# Fitting a nanobody to HesB

An aspartate juts from a short helix, with an isoleucine right beside it. It is the landmark of this site on HesB, an Fe-S cluster assembly protein from Nocardioides plantarum.

Target sequence: MLTLTENASTIVRDITAQPEHTETAGLRIAADGDPSSFTIAPVTGAEPADLVVEQAGATVFLDEGAAEVLDDKILDAAIDDQGRVEFALAHQA

Starting nanobody: EVQLVESGGGQVETGGSLRLSCQASGSVSEIWLMAWFRQRPGKEREFVATILIRSGLTTYGSSVKGRFTISRDNAKSTVYLQMNSLKPEDTAVYYCYALTWTEESWGQGTQVTVSS

Here is the predicted structure of the unmutated complex.
Amino acid sequence: MLTLTENASTIVRDITAQPEHTETAGLRIAADGDPSSFTIAPVTGAEPADLVVEQAGATVFLDEGAAEVLDDKILDAAIDDQGRVEFALAHQA
Amino acid sequence: EVQLVESGGGQVETGGSLRLSCQASGSVSEIWLMAWFRQRPGKEREFVATILIRSGLTTYGSSVKGRFTISRDNAKSTVYLQMNSLKPEDTAVYYCYALTWTEESWGQGTQVTVSS
């Protein structure tokens, strides 16, 4: 199962804490049929077949392709040297 | 849409302090990140500090860490930059920055001048 670092959990909670969608919003990671690349974006809710990962109050949605590929990964996030959020995936140690 | 208005810039001697303010208006509930950037004379715009609005998590550029503090007052939709131990190389136009899901917004900038 995908896991999140503390930084990733904090950043995902902040991004997805929208007043009108507080209970349903999450960060969606999708392969969209291409397991070599992913899209990452906040969304107002899961798609019907999404896997839901909840950790430390952060919610991530994975489409079927992403769920399979990311099962053994760690999602990390950080603010880069331009002040922007970057997401990264790493193998669980 | 989000609008950002900076204030608090000015002239100060080396070693002095200033506090910048940035007030957000418009779709402020959509903002999840605010930051300060600066553009020094003849240089590209560079990162100064970031704050996540809900959690309060902060990050600083290496040249200002330990001297500058970013903070927020969510009730006023305002972030601040406390600048201490100012140096001539901190002379720049300071820009406020805000991020929503769909857009980024910049303020007009406020001039900070640190004299020798």

Nothing here is measured: every structure and every effect on binding is a model's prediction. Numbering is sequential along each chain, with no antibody scheme.

The aspartate is the target's D14. The binder's CDR2 lies across it and target I79, while CDR1 and CDR3 meet the helix's end and the loop beyond. Each round makes one edit to the parent sequence, the best design so far.

## CDR1 and the loop past the helix

Q: Binder E30 only grazes target Q18. Does E30R enhance binding?

A: Yes, predicted binding improves, and E30R joins the parent sequence. R30 forms a salt bridge with target E20, although binder F37 loses contact with target Q82. Simply removing a negative charge near E20 may account for the gain.

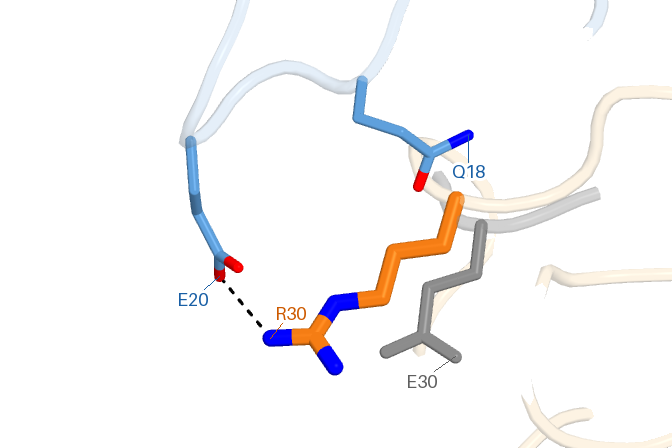
E30R with target Q18 and E20; in close-ups the old side chain is gray, the new one orange and target residues blue. In every panel, a dashed line is a polar contact in that particular model; some don't hold up in repeat predictions, and the text doesn't count them.

## CDR2, from the helix to I79

Q: Binder L52 nestles against target I11, D14 and I79. Is the L52I variant a stronger binder?

A: No, it is predicted to be far weaker, with no reliable placement on the target. Isoleucine branches closer to the backbone than leucine, which probably spoils the fit.

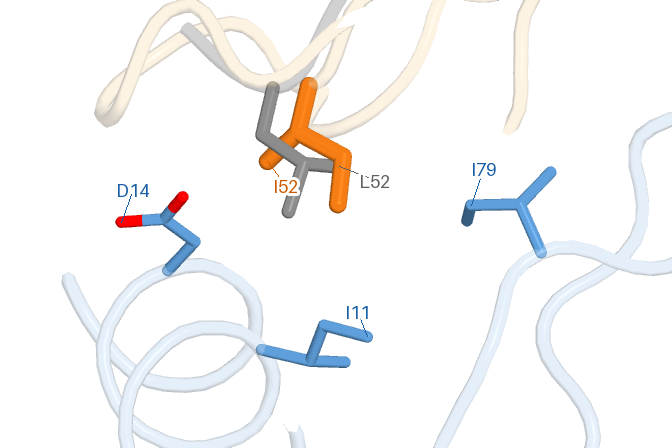
L52I with target I11, D14 and I79.

Q: Binder R54 touches target D14 and A17, with a backbone hydrogen bond to D14. Will R54L let the binder engage more strongly?

A: Yes, more strongly in the model, so R54L is carried forward. Leucine keeps the D14 contacts and gives up A17, while binder L57 picks up target I11. Shedding a positive charge near target R13 may be what helps.

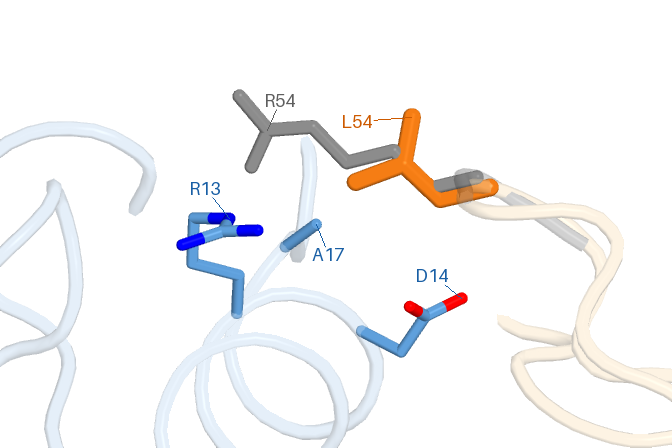
R54L with target R13, D14 and A17.

Q: Binder T50 rests on target I79. Would you keep T50I or drop it?

A: Either way; predicted binding hardly shifts, and the parent sequence stands. Isoleucine also rests on I79, and binder W32 gains contact with target D14. A compact, uncharged side chain seems sufficient.

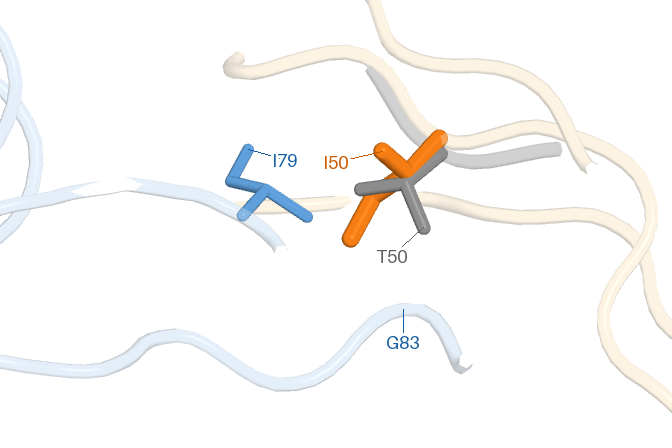
T50I with target I79 and G83.

Q: Does T50E, at that same contact with target I79, enhance binding?

A: No, it sharply reduces predicted binding. Glutamate reaches target I79 and G83, but binder R30, L57 and W101 each lose a contact. Placing a charge against a nonpolar surface is probably costly.

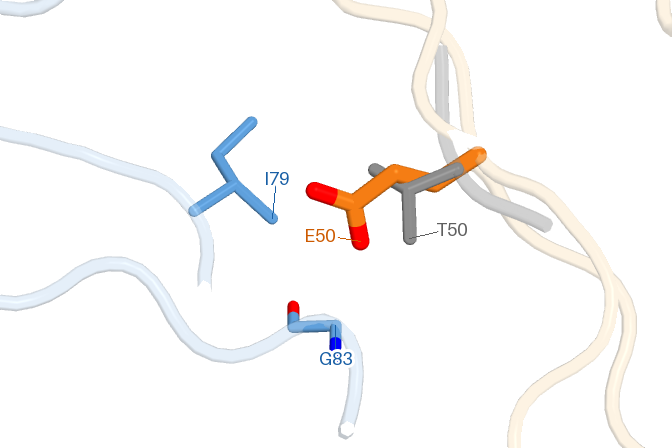
T50E with target I79 and G83.

Q: T50R puts the opposite charge where threonine meets target I79. Is this variant a stronger binder?

A: No, it is expected to be much weaker, and no convincing complex emerges. The spot appears to reject long, charged side chains of either sign.

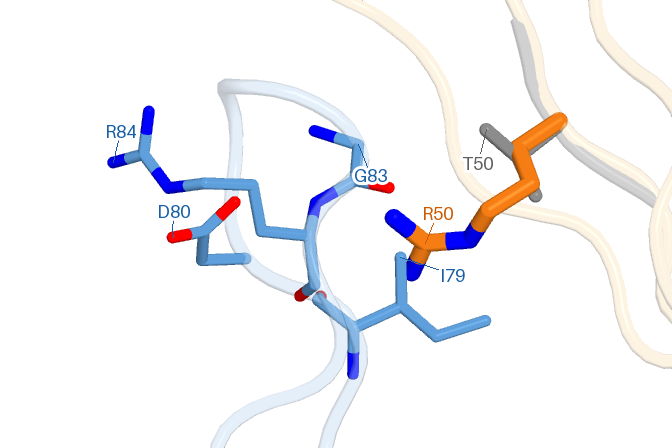
T50R laid onto the parent's pose, with target I79, D80, G83 and R84.

Q: Binder S55 hydrogen-bonds to target D14 through both backbone and side chain. Will S55A let the binder engage more strongly?

A: No, less strongly, the model says. The backbone bond survives and binder I53 adds another to D14, but binder L57 leaves target I11. Losing the hydroxyl, a natural partner for aspartate, is the likely cost.

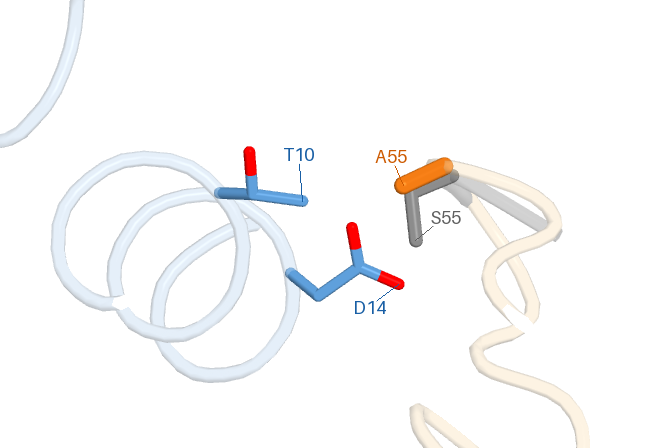
S55A with target T10 and D14.

## CDR3 at the helix's end

Q: Binder W101 hydrogen-bonds to the backbone of target I15 and lies against Q18, A25, P42, V43 and T44. Would you keep W101V or drop it?

A: Drop it; predicted binding suffers badly, leaving no trustworthy pose. Valine can neither span that surface nor replace the ring's hydrogen bond, and both losses plausibly matter.

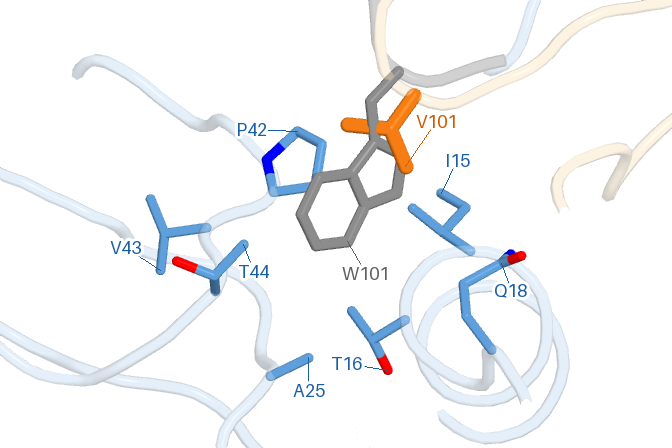
W101V with target I15, Q18, P42 and V43.

## The CDR2 tip over D14

Q: Binder L54 leans on target D14 and bonds to it through the backbone. Does L54G enhance binding?

A: No, predicted binding is essentially unaltered, so leucine stays. Glycine only brushes D14, which suggests the earlier gain came more from removing arginine than from adding leucine.

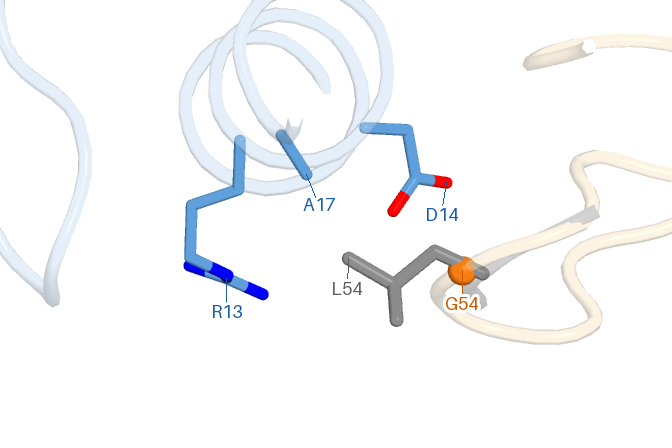
L54G with target R13, D14 and A17.

Q: S55Y replaces the serine that bonds twice to target D14. Is this variant a stronger binder?

A: No, the prediction is far weaker, without a dependable binding pose. Tyrosine has a hydroxyl too, but on a bulky ring that probably overshoots the aspartate.

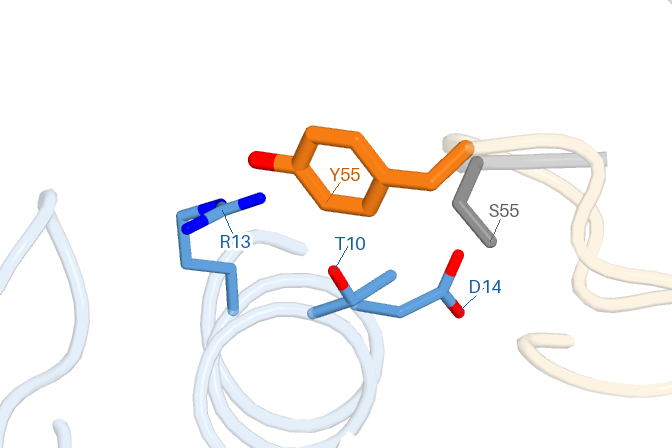
S55Y with target T10, R13 and D14.

## The strand carrying I79

Q: Binder T59 sits against target I79. Will T59N let the binder engage more strongly?

A: Yes, more strongly by prediction, and T59N enters the parent sequence. Asparagine keeps that contact and hydrogen-bonds to the backbone of target I79 and D80. Binder T50 also gains a bond to target G83's backbone, and binder L57 reaches I79. The amide seems well suited to this strand's exposed backbone.

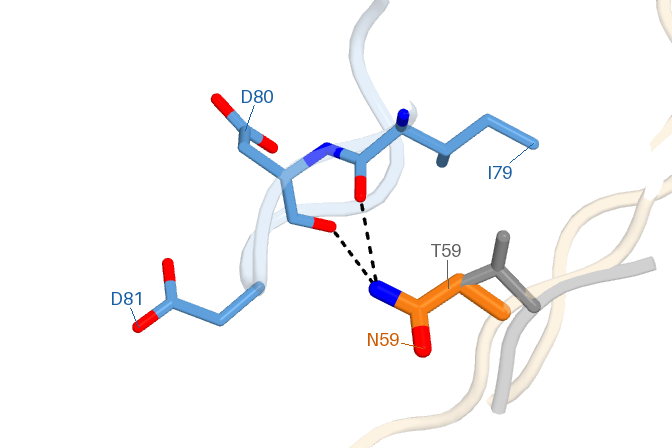
T59N with target I79, D80 and D81.

## CDR1 around P19

Q: Binder R30 has its salt bridge to target E20 and, by now, a backbone hydrogen bond to Q18. Would you keep R30H or drop it?

A: Either way; computed binding holds roughly steady, and arginine stays. Histidine trades both interactions for contact with target P19, so the salt bridge looks dispensable.

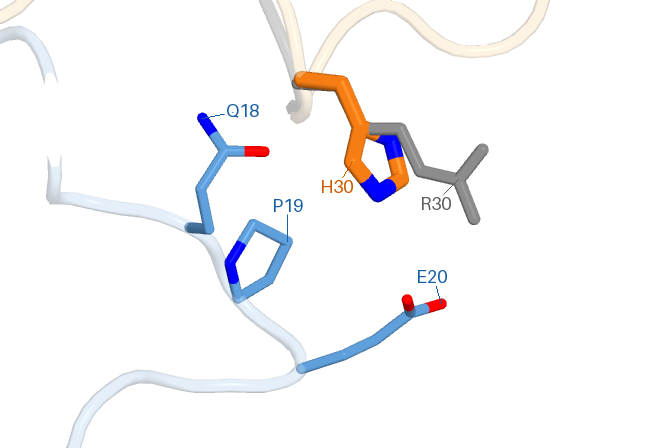
R30H with target Q18, P19 and E20.

Q: Binder S29 touches target P19. Does S29A enhance binding?

A: No, predicted binding is about the same, and serine remains. Alanine touches P19 too, so this hydroxyl apparently adds little.

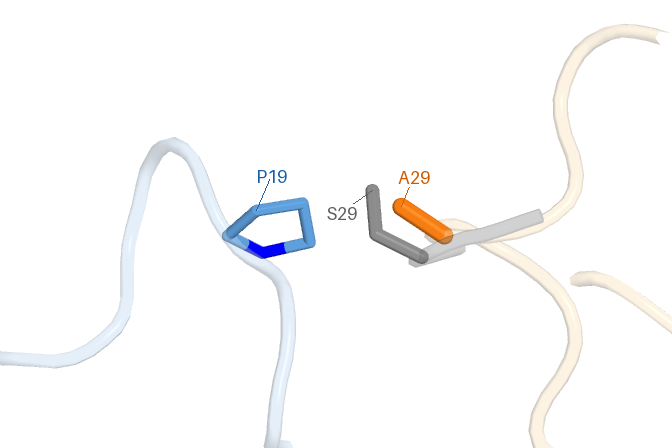
S29A with target P19.

## Position 55 and the helix

Q: With N59 in place, binder S55 still bonds twice to target D14. Is the S55A variant a stronger binder in this setting?

A: No, it is again predicted to be weaker. Alanine touches D14 and keeps the backbone bond, while binder R30 loses its bond to target Q18. Simple contact evidently cannot replace the hydroxyl.

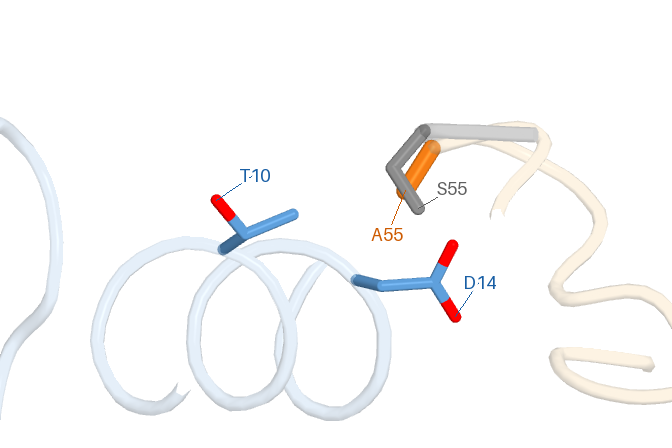
S55A in the N59 parent, with target T10 and D14.

Q: S55G removes the side chain facing target D14 altogether. Will it let the binder engage more strongly?

A: No, much less strongly in the model. Only this residue's backbone bond remains, and binder R30, T50 and W101 lose contacts with target Q18, G83 and T44, respectively. Beyond lacking the hydroxyl, glycine may loosen the loop.

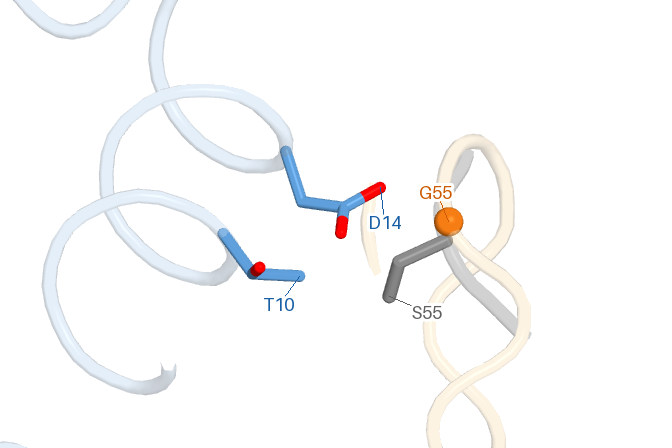
S55G with target T10 and D14.

## Position 30 and E20

Q: R30V replaces the arginine that bonds to target Q18 and E20. Would you keep it or drop it?

A: Either way; expected binding barely moves, so the parent sequence stands. Valine merely rests on Q18. Since arginine, histidine and valine fare alike, the original glutamate was probably the liability.

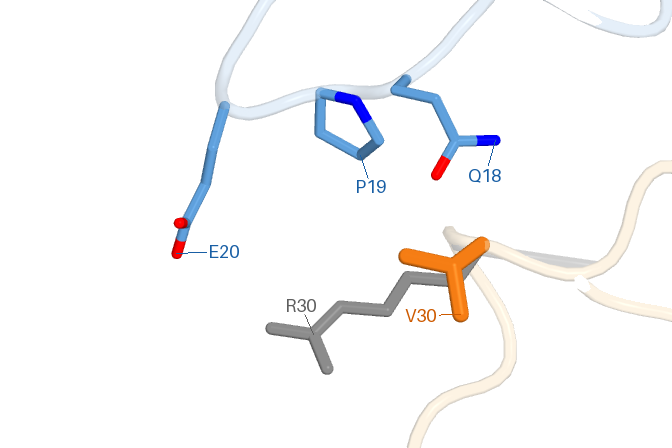
R30V with target Q18, P19 and E20.

## What this target wants

The best design carries E30R, R54L and T59N. It is predicted to bind far better than the starting nanobody, with a confidently modelled interface.

Final sequence: EVQLVESGGGQVETGGSLRLSCQASGSVSRIWLMAWFRQRPGKEREFVATILILSGLTNYGSSVKGRFTISRDNAKSTVYLQMNSLKPEDTAVYYCYALTWTEESWGQGTQVTVSS

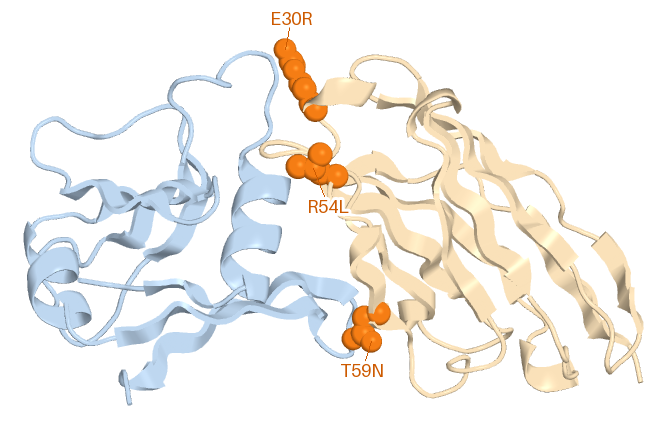
The final complex, target pale blue and binder pale orange, with side chains that differ from the start as orange spheres.

The predictions favor a small hydrogen-bond donor, serine, at binder position 55 for target D14, and leucine at 52 between the helix and target I79. They favor tryptophan's broad ring at 101, by target I15 and P42 to T44, and asparagine at 59 for the backbone of target I79 and D80. Position 50 does best with a compact, uncharged residue. Binder W32 and F47 also contact the target but go untested.

Binder positions 29, 30 and 54 look more forgiving, provided 30 avoids glutamate and 54 avoids arginine. The largest predicted losses come from charge at 50, isoleucine at 52, tyrosine or glycine at 55, and shrinking 101 to valine.